# Antibody replacements at the surface of a clostridial cytoskeletal protein

The surface this antibody Fv covers belongs to a polymer-forming cytoskeletal protein from Clostridia. It combines strands bearing leucine and isoleucine with loops rich in charged and polar residues.

Target sequence: MFSVKESKNMTRIDSLIGEQCKVVGDLSGKGLLKIDGSIEGNITWDDDVILGVLSTINGNLTCKNAIVAGKIHGNVVCNGSLSVEGSGKIVGDITIETLSVKEGGIINGNCSVVKKENHYETLED

Starting antibody: VH: QVQLVQSGAEVKKPGASVKVSCKASGYTFTDHSIHWVRQAPGQGLEWMGYINPYSGKTKYNEKFRGKATMTSDTSASTAYMELSSLRSDDTAVYYCARGEGWSGALDYWGQGTTVTVSS VL: DIVMTQSPSTLSASVGDRVTITCKASQDLFGLLAWYQQKPGKAPKLLISDGDSLQSGVPSRFSGSGSGTEFTLTISSLQPDDFATYFCQQTVLDDGTFGQGTKLEIK

Predicted structure:
Amino acid sequence: MFSVKESKNMTRIDSLIGEQCKVVGDLSGKGLLKIDGSIEGNITWDDDVILGVLSTINGNLTCKNAIVAGKIHGNVVCNGSLSVEGSGKIVGDITIETLSVKEGGIINGNCSVVKKENHYETLED
Amino acid sequence: QVQLVQSGAEVKKPGASVKVSCKASGYTFTDHSIHWVRQAPGQGLEWMGYINPYSGKTKYNEKFRGKATMTSDTSASTAYMELSSLRSDDTAVYYCARGEGWSGALDYWGQGTTVTVSS
Amino acid sequence: DIVMTQSPSTLSASVGDRVTITCKASQDLFGLLAWYQQKPGKAPKLLISDGDSLQSGVPSRFSGSGSGTEFTLTISSLQPDDFATYFCQQTVLDDGTFGQGTKLEIK
């Protein structure tokens, strides 16, 4: 019989790259990813990504939704929303559905807005 | 057991500086960030910034940039916060607290250091 | 940056009551929110991390819930030791912003 002694909840973050961590290589995966450290490589993520204020990414980011408080040198593709915080900086092109840039946030590159395919048929309202 | 012990209360005149210490024990000092939180009399909690003791990297709330300086001494397992050019509205209790990397929460707190600035 | 708003600012209640405190954020927190308890003259104490994860040693009458931009702290049966000020904090970004606090007073 499996014990249910583990009643404490685990973190909602599924993957964490801490401030002391530097990754040289590509990342892929699922679940909520938080990056507080440095990445030299491409990130292809199926879900949401949080880039902390001290994070640095040298490479491309593809994910669902992102909050960017750190620095990215590379292109960003979000299949959803991108929020660039006041400390956030992106040098590269972005492709997104919705964009929010807080005062102080910087995007130096081209922005392309991509609409999701509309499965909605015209109905009365 | 994790413990953060802060230096004692300080009374300062306007224009002076104060340096508050926060000595950590019961864990590997360089594994966790140290955050500083201010609480003015009768007020809420105000995040001031943090230091990563491993790298020495800091992040400041913009309100305190230039006012607060955060440092650490890894050989002494101690974090420091210096407040410069003190004004009467810097009168507050200053807490240090340990950051928990997975949750980002402040899981252990120092007892607080009261800094009083009066002429 | 992320703005945290608590309600109510003050709550009066009796021992045995069920109380709920709300914290609203200006943007999605992805479930990353902490709750703290502070008694007069004392340092804050972490109660809940990640929106609903109870810290070791915290009584089970405390619970957290919520998602997106709205989170709640619930005390199921208020005890004398629970009269304190409660703060929420966003833990999404390194610059962990606090709500303004909710003072829970004895009626």
């Amino acid at each position: 019989m499996f014990s249910v002694k583990e009643s404490k909840n685990m973190t909602r973050i599924d993957s964490l790259i801490g401030e002391q961590c530097k990754v040289v290589g590509d990342l892929s995966g699922k679940g909520l990813l938080k990056i507080d450290g440095s990445i030299e490589g491409n990130i292809t993520w199926d879900d949401d990504v949080i880039l902390g204020v001290l994070s640095t990414i040298n490479g491309n980011l593809t994910c669902k939704n992102a909050i960017v408080a750190g620095k990215i040198h590379g292109n960003v593709v979000c299949n959803g929303s991108l929020s660039v915080e006041g400390s956030g900086k992106i040098v590269g092109d972005i492709t997104i559905e919705t964009l929010s840039v807080k005062e102080g946030g910087i995007i130096n590159g081209n922005c392309s807005v991509v609409k999701k395919e509309n499965h909605y048929e015209t109905l009365e309202d | 057991q994790v413990q953060l012990v802060q230096s004692g209360a300080e009374v300062k005149k306007p224009g002076a500086s104060v340096k508050v210490s926060c000595k950590a024990s019961g864990y590997t000092f360089t594994d966790h960030s140290i955050h500083w939180v201010r609480q003015a009399p009768g007020q809420g909690l105000e995040w001031m910034g943090y230091i990563n003791p491993y790298s020495g990297k800091t992040k400041y709330n913009e309100k305190f940039r230039g006012k607060a300086t955060m440092t650490s001494d890894t050989s002494a397992s101690t974090a420091y916060m210096e407040l410069s050019s003190l004004r009467s509205d810097d009168t507050a209790v200053y807490y240090c607290a340990r950051g928990e990397g997975w949750s980002g929460a402040l899981d252990y707190w120092g007892q607080g250091t009261t800094v009083t600035v009066s002429s | 940056d992320i703005v945290m708003t608590q309600s109510p600012s003050t709550l009066s209640a009796s021992v045995g009551d069920r109380v709920t405190i709300t914290c609203k954020a200006s943007q999605d927190l992805f479930g990353l929110l902490a709750w703290y308890q502070q008694k007069p003259g004392k340092a804050p104490k972490l109660l809940i991390s990640d929106g609903d994860s109870l810290q070791s040693g915290v009584p089970s009458r405390f619970s957290g819930s919520g998602s997106g931009t709205e989170f709640t702290l619930t005390i199921s049966s208020l005890q004398p030791d629970d009269f304190a000020t409660y703060f929420c904090q966003q833990t999404v970004l390194d610059d962990g912003t606090f709500g303004q606090g909710t003072k829970l007073e004895i009626k």

All structures and outcomes here are computed predictions about the interface, not measurements. Numbering runs sequentially along each chain rather than following an antibody scheme. Each mutant is compared with the template, the best design so far.

## Light-chain Leu32Asp/Leu93Trp

What happens when two leucines become aspartate and tryptophan?

Computed binding goes down sharply, with no reliable placement of the antibody. In the template, light-chain Leu32 rests against target Arg12, Ile13 and Leu32, while light-chain Leu93 meets target Ile67 and Glu85. Either buried charge or added bulk could be responsible.

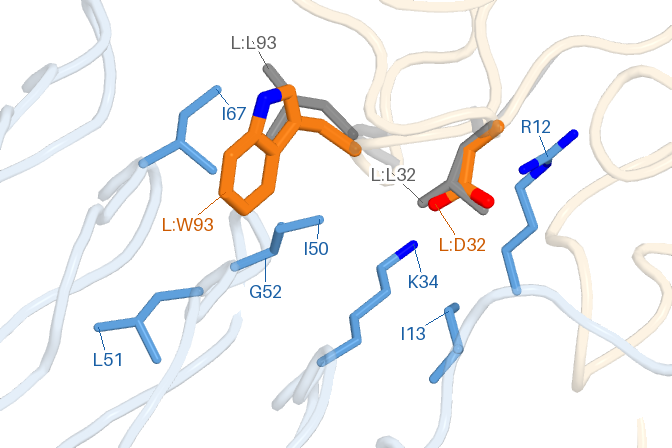
Light-chain Leu32Asp/Leu93Trp overlaid on the template near target Arg12, Ile13 and Ile67, with old side chains gray, new ones orange and target residues blue. Throughout, dashed lines are the polar contacts of just the one model drawn; some don't hold up in repeat predictions, and the text doesn't count them.

## Heavy-chain Lys57Arg/Gly99Leu and light-chain Phe30Met

How do these three replacements fare together?

The mutant is expected to be a much stronger binder and becomes the template. Light-chain Met30 keeps phenylalanine's contacts with target Leu32, Asp48, Ile50 and Ile67, adds Asn65 and Ala66, and hydrogen-bonds through its backbone to Arg12. Heavy-chain residue 57 still touches target Leu54, and heavy-chain Leu99 makes no lasting contact. Flexible methionine may fit better than a rigid ring, though its contribution is not isolated.

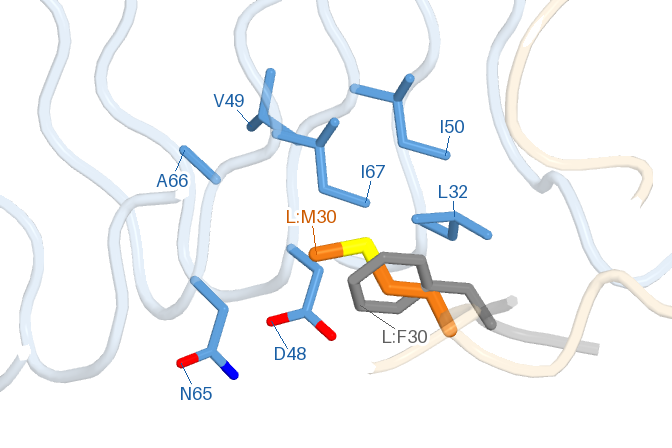
Light-chain Phe30Met beside target Leu32, Ile50, Asn65 and Ile67.

## Light-chain Leu32Glu

Can glutamate stand in for this leucine?

The replacement is predicted to be severely damaging, leaving no trustworthy bound arrangement. Although target Arg12 offers an opposite charge, target Ile13 and Leu32 probably need a nonpolar partner.

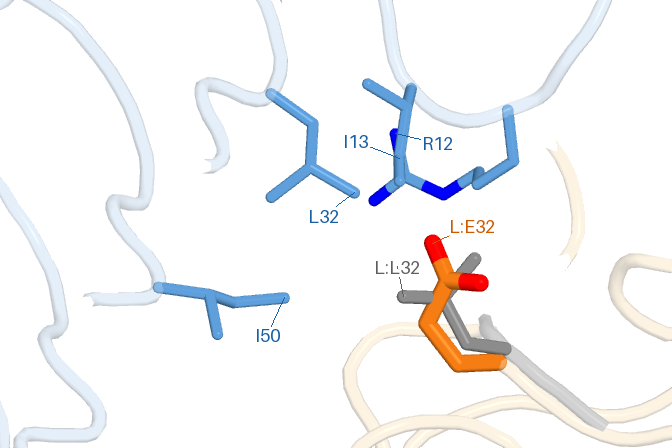
Light-chain Leu32Glu overlaid on the template near target Arg12, Ile13 and Leu32.

## Heavy-chain Gly101Glu

What does an acidic side chain do in CDR-H3?

It is predicted to be tolerated, with no clear gain, so the template stays. Like glycine, glutamate only grazes target Leu16, while neighbouring heavy-chain Trp102 loses contact with target Thr11.

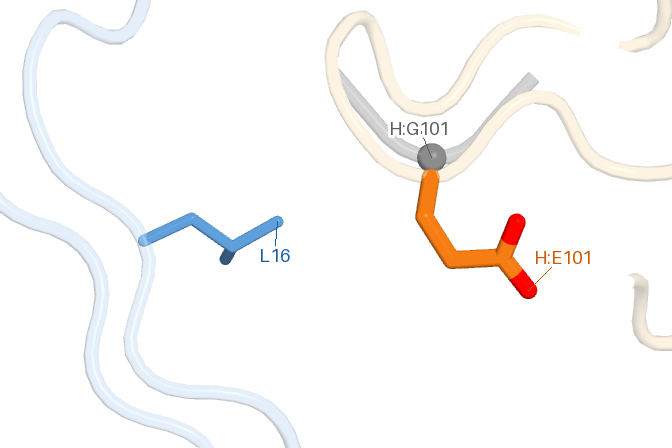
Heavy-chain Gly101Glu beside target Leu16.

## Heavy-chain Lys59His

Does histidine differ from lysine here?

The mutant ranks about the same and is not kept. Histidine sits more firmly against target Val53. Elsewhere, light-chain Asp94 gains a salt bridge to target Lys34 but approaches the like-charged Asp36, so gains and costs may cancel.

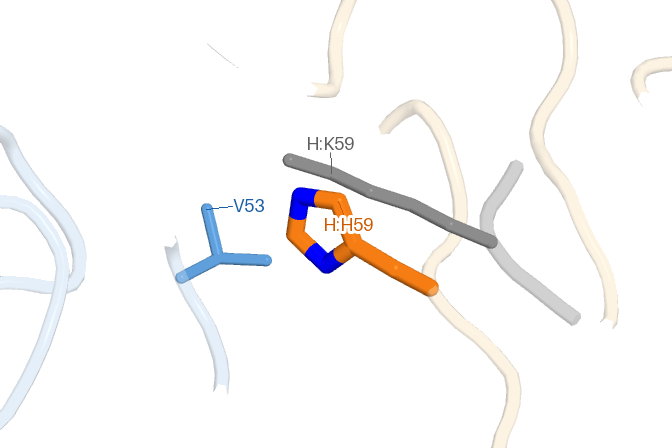
Heavy-chain Lys59His beside target Val53.

## Heavy-chain Tyr54Ile

What follows when a ring gives way to a branched side chain?

Computed binding is essentially unchanged, and the template keeps tyrosine. Both residues lie against target Gln20, suggesting that this contact needs no aromatic ring.

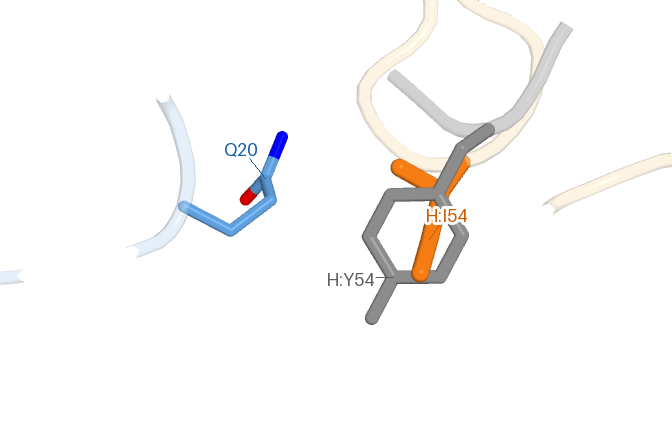
Heavy-chain Tyr54Ile beside target Gln20.

## Light-chain Leu32Asn/Leu93Ile

How do an amide and a leucine isomer perform?

The mutant ranks far worse and cannot be placed with confidence. Asparagine is uncharged but probably too polar for target Ile13 and Leu32. Altering light-chain Leu93, which touches target Glu85 in the template, may also contribute.

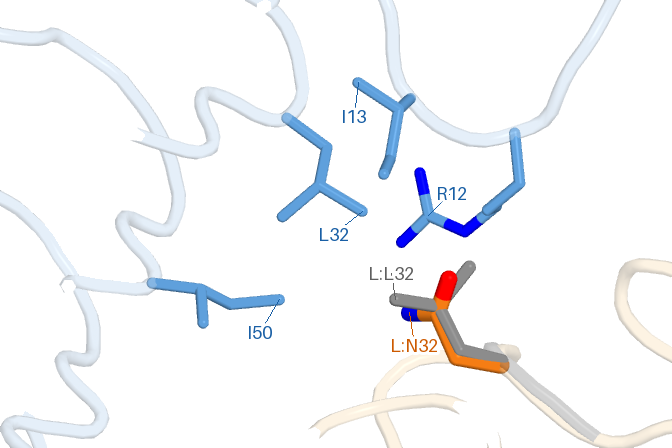
Light-chain Leu32Asn overlaid on the template near target Arg12, Ile13 and Leu32.

## Light-chain Met30Val/Asp50Asn/Val92Phe

What if all three light-chain binding loops change at once?

A much weaker binder is expected, and its position on the target is uncertain. In the template, light-chain Met30 and Val92 both touch target Ile50, and light-chain Asp50 hydrogen-bonds to the backbone of target Arg12. Valine may lack reach or phenylalanine may crowd the site, but the effects cannot be separated.

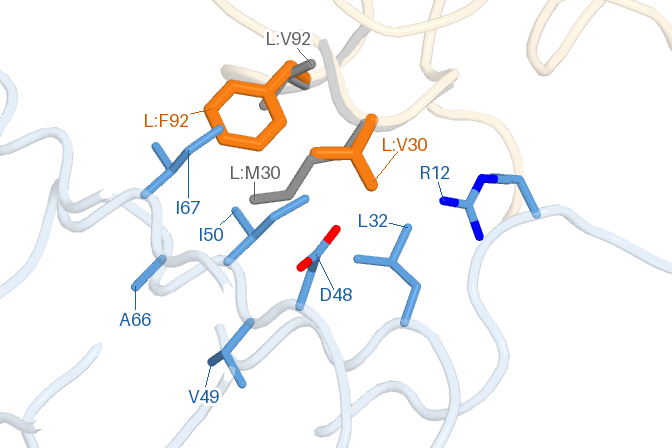
Light-chain Met30Val/Val92Phe overlaid on the template near target Leu32, Ile50 and Ile67.

## Heavy-chain Gly104Gln and light-chain Asp50Gly

What comes of adding one side chain and removing another?

Computed binding goes up, and this mutant becomes the template. Where glycine had no stable contact, heavy-chain Gln104 reaches target Ile13 and hydrogen-bonds to Lys34, although light-chain Val92 loses its bond to that lysine. Light-chain Gly50 gives up aspartate's packing but bonds to target Arg12 through its own backbone, and light-chain Ser53 gains a bond to the backbone of target Met10. Either replacement, or both, could supply the benefit.

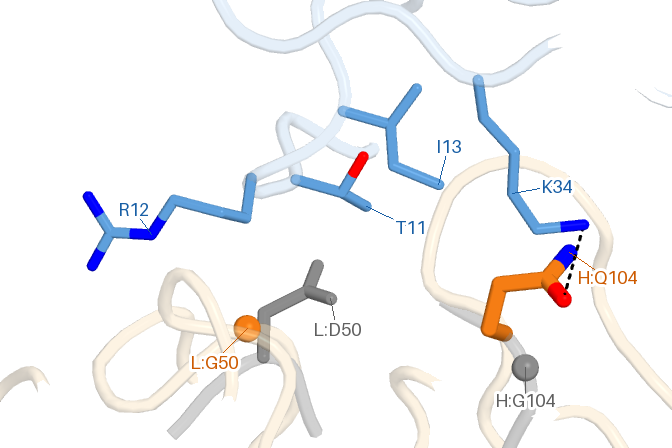
Heavy-chain Gly104Gln and light-chain Asp50Gly beside target Arg12, Ile13 and Lys34.

## Heavy-chain Arg57Lys and light-chain Gly50Ala/Ser53Arg

How does restoring lysine combine with larger CDR-L2 residues?

The mutant ranks worse. Heavy-chain Lys57 still touches target Leu54, but light-chain Ala50 trades the hydrogen bond to target Arg12 for packing, and light-chain Arg53 loses the bond to target Met10. Those missing bonds plausibly contribute to the decline.

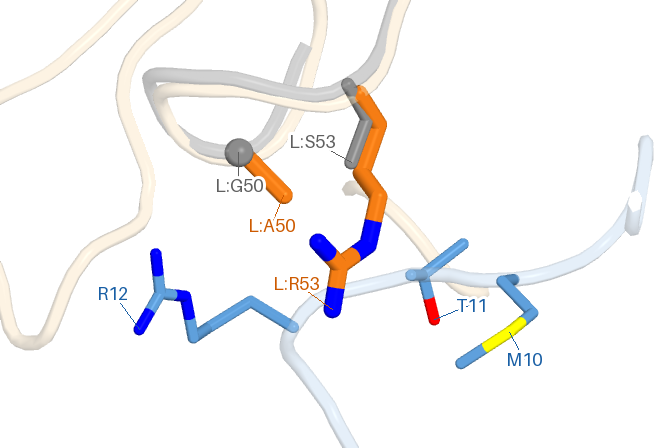
Light-chain Gly50Ala/Ser53Arg beside target Met10, Thr11 and Arg12.

## Light-chain Gly50Asp/Ser53Asp

Do two aspartates suit the loop carrying target Arg12?

The pair is predicted to be damaging. Light-chain Asp50 meets target Thr11 and bonds to the Arg12 backbone, without forming a salt bridge. Light-chain Asp53 loses the bond to target Met10, and heavy-chain Gln104 leaves target Ile13. These losses seem to outweigh the added packing.

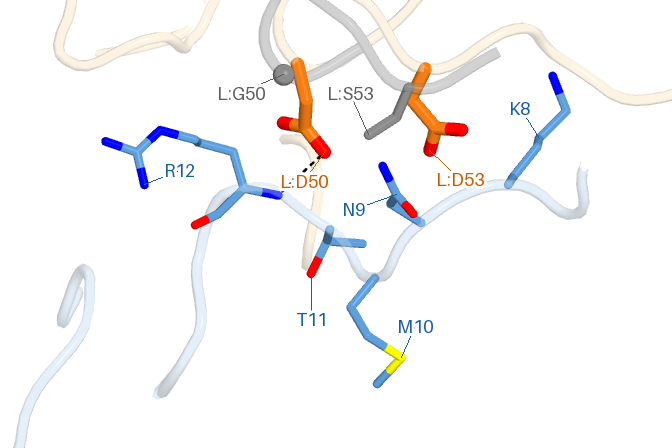
Light-chain Gly50Asp/Ser53Asp beside target residues Lys8 through Arg12.

## Light-chain Leu32Lys

How does a positive charge fare at this position?

Computed binding goes down steeply, and no dependable complex emerges. Since both lysine and glutamate do this alone, the likely cause is losing leucine's nonpolar fit against target Ile13 and Leu32, whatever the sign of the charge.

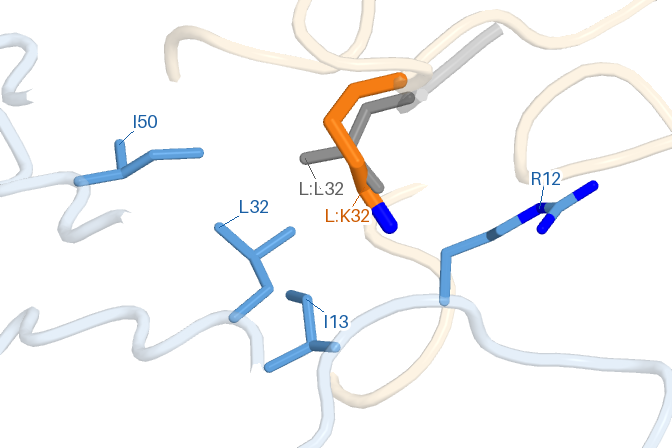
Light-chain Leu32Lys with target Arg12, Ile13 and Leu32.

## Heavy-chain Arg57Lys and light-chain Gly31Ser

What happens when lysine is paired with a serine in CDR-L1?

The mutant is expected to be a weaker binder. Heavy-chain Lys57 retains target Leu54, light-chain Ser31 meets target Arg12 more fully than glycine does, and light-chain Ser53 gains packing against target Met10. These contacts do not explain the drop.

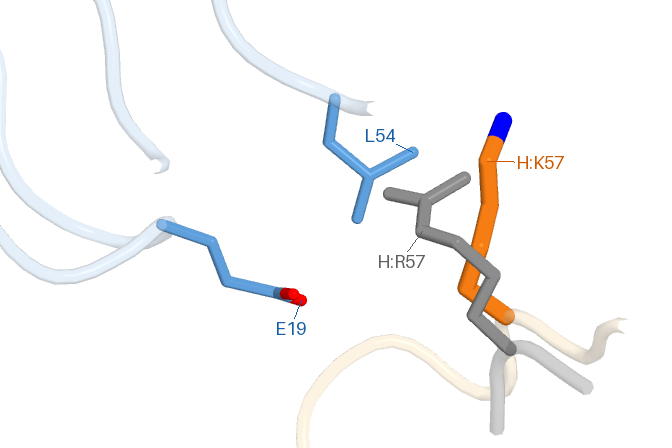
Heavy-chain Arg57Lys beside target Glu19 and Leu54.

## Light-chain Met30Gly

What is the effect of removing this side chain?

The mutant ranks far worse, with no convincing bound structure. Methionine spans target Leu32, Asp48, Ile50 and Asn65 through Ile67. Glycine cannot cover that patch, which supports an anchoring role for methionine.

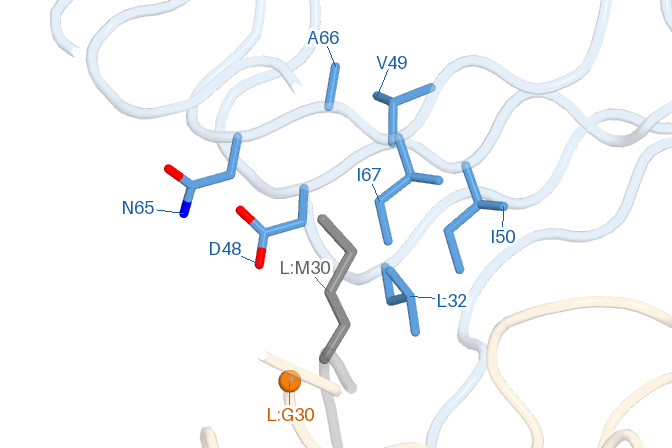
Light-chain Met30Gly overlaid on the template near target Leu32, Ile50 and Ile67.

## Light-chain Leu93Pro

Does proline suit CDR-L3?

It is predicted to be highly damaging, even though it keeps leucine's contact with target Glu85 and adds Ile67 and Ala69. Light-chain Asp94 also gains bonds to target Lys34 and Val53 while nearing the like-charged Asp36. Repulsion or a constrained backbone might be responsible, but the contacts give no clear answer.

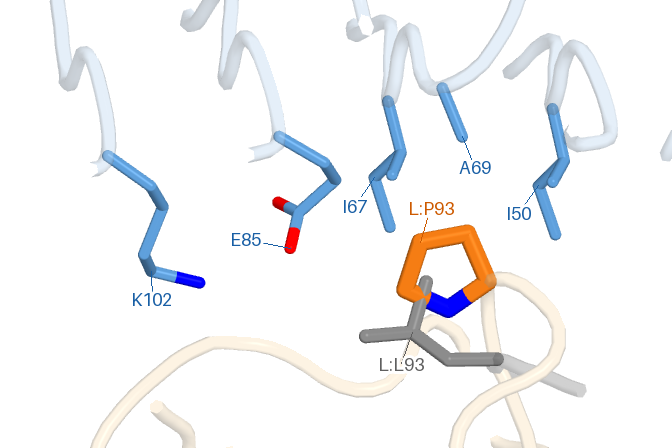
Light-chain Leu93Pro beside target Ile67, Ala69 and Glu85.

## Heavy-chain Trp102Glu

What results from exchanging a large ring for an acid?

Computed binding goes down. Glutamate forms a salt bridge with target Arg12 and a backbone hydrogen bond with Ile13, but forfeits tryptophan's packing across Thr11, Ile13, Ser15 and Leu16. Contacts elsewhere with target Lys34 and Met10 also disappear. Broad coverage seems worth more here than a charge pair.

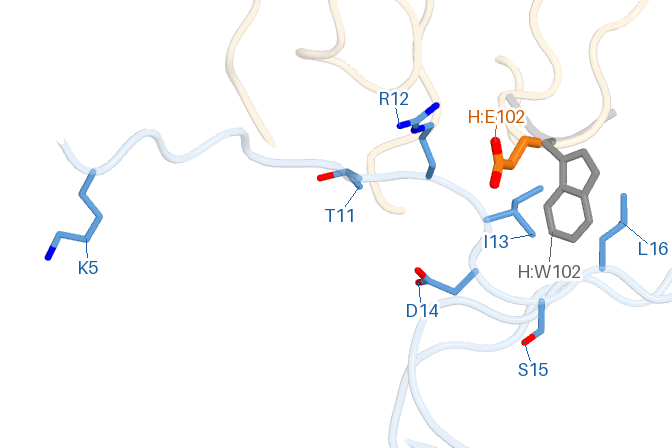
Heavy-chain Trp102Glu beside target residues Thr11 through Leu16.

## Heavy-chain Gly101Glu on the current template

How does this replacement behave with heavy-chain Gln104 and light-chain Gly50 present?

It is now predicted to be advantageous and is kept. Glycine only brushes target Ile13 and Leu16, while glutamate lies near the like-charged Asp36, so the contacts do not account for the gain. Its earlier neutral result suggests that the effect depends on the surrounding sequence.

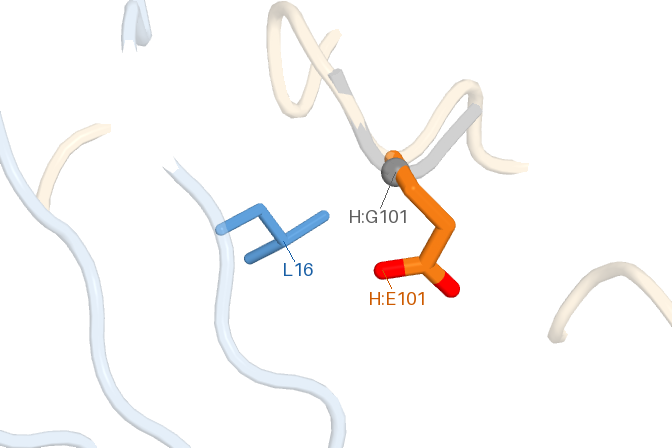
Heavy-chain Gly101Glu beside target Leu16.

## The resulting design and its interface

This last mutant is the best overall and ranks far better than the start, with a confidently predicted interface. It carries heavy-chain Lys57Arg/Gly99Leu/Gly101Glu/Gly104Gln and light-chain Phe30Met/Asp50Gly.

Final antibody: VH: QVQLVQSGAEVKKPGASVKVSCKASGYTFTDHSIHWVRQAPGQGLEWMGYINPYSGRTKYNEKFRGKATMTSDTSASTAYMELSSLRSDDTAVYYCARLEEWSQALDYWGQGTTVTVSS VL: DIVMTQSPSTLSASVGDRVTITCKASQDLMGLLAWYQQKPGKAPKLLISGGDSLQSGVPSRFSGSGSGTEFTLTISSLQPDDFATYFCQQTVLDDGTFGQGTKLEIK

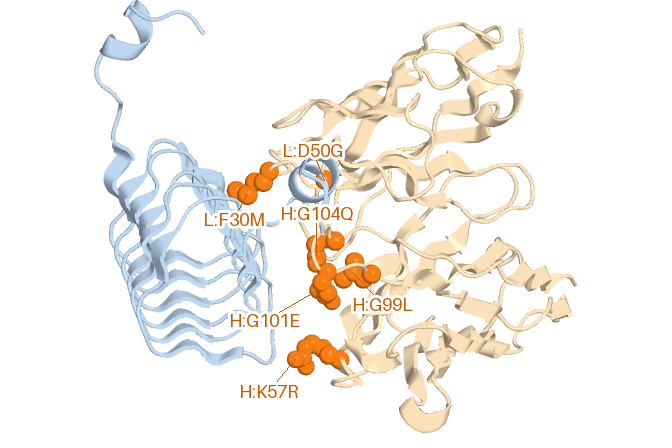
The whole final complex, with the target pale blue, the antibody pale orange and side chains that differ from the start as orange spheres.

The predictions favor nonpolar side chains at the core of the interface: light-chain Met30 across target Ile50 and Ile67, light-chain Leu32 against target Ile13 and Leu32, and heavy-chain Trp102 along target Thr11 to Leu16.

Around these, they favor polar partners. Heavy-chain Asn52 and Arg57 engage target Glu19, heavy-chain Gln104 meets target Lys34, and light-chain Gln27 bonds to target Glu85 and Lys102. Small residues at light-chain positions 50 and 53 also look preferable, though none of these supporting choices is tested alone. Heavy-chain Glu101 helps in this setting, and heavy-chain positions 54 and 59 allow some variation.

The predictions argue against charged or polar residues at light-chain position 32, glycine at light-chain position 30, proline at light-chain position 93, and trading the broad packing of heavy-chain Trp102 for a salt bridge.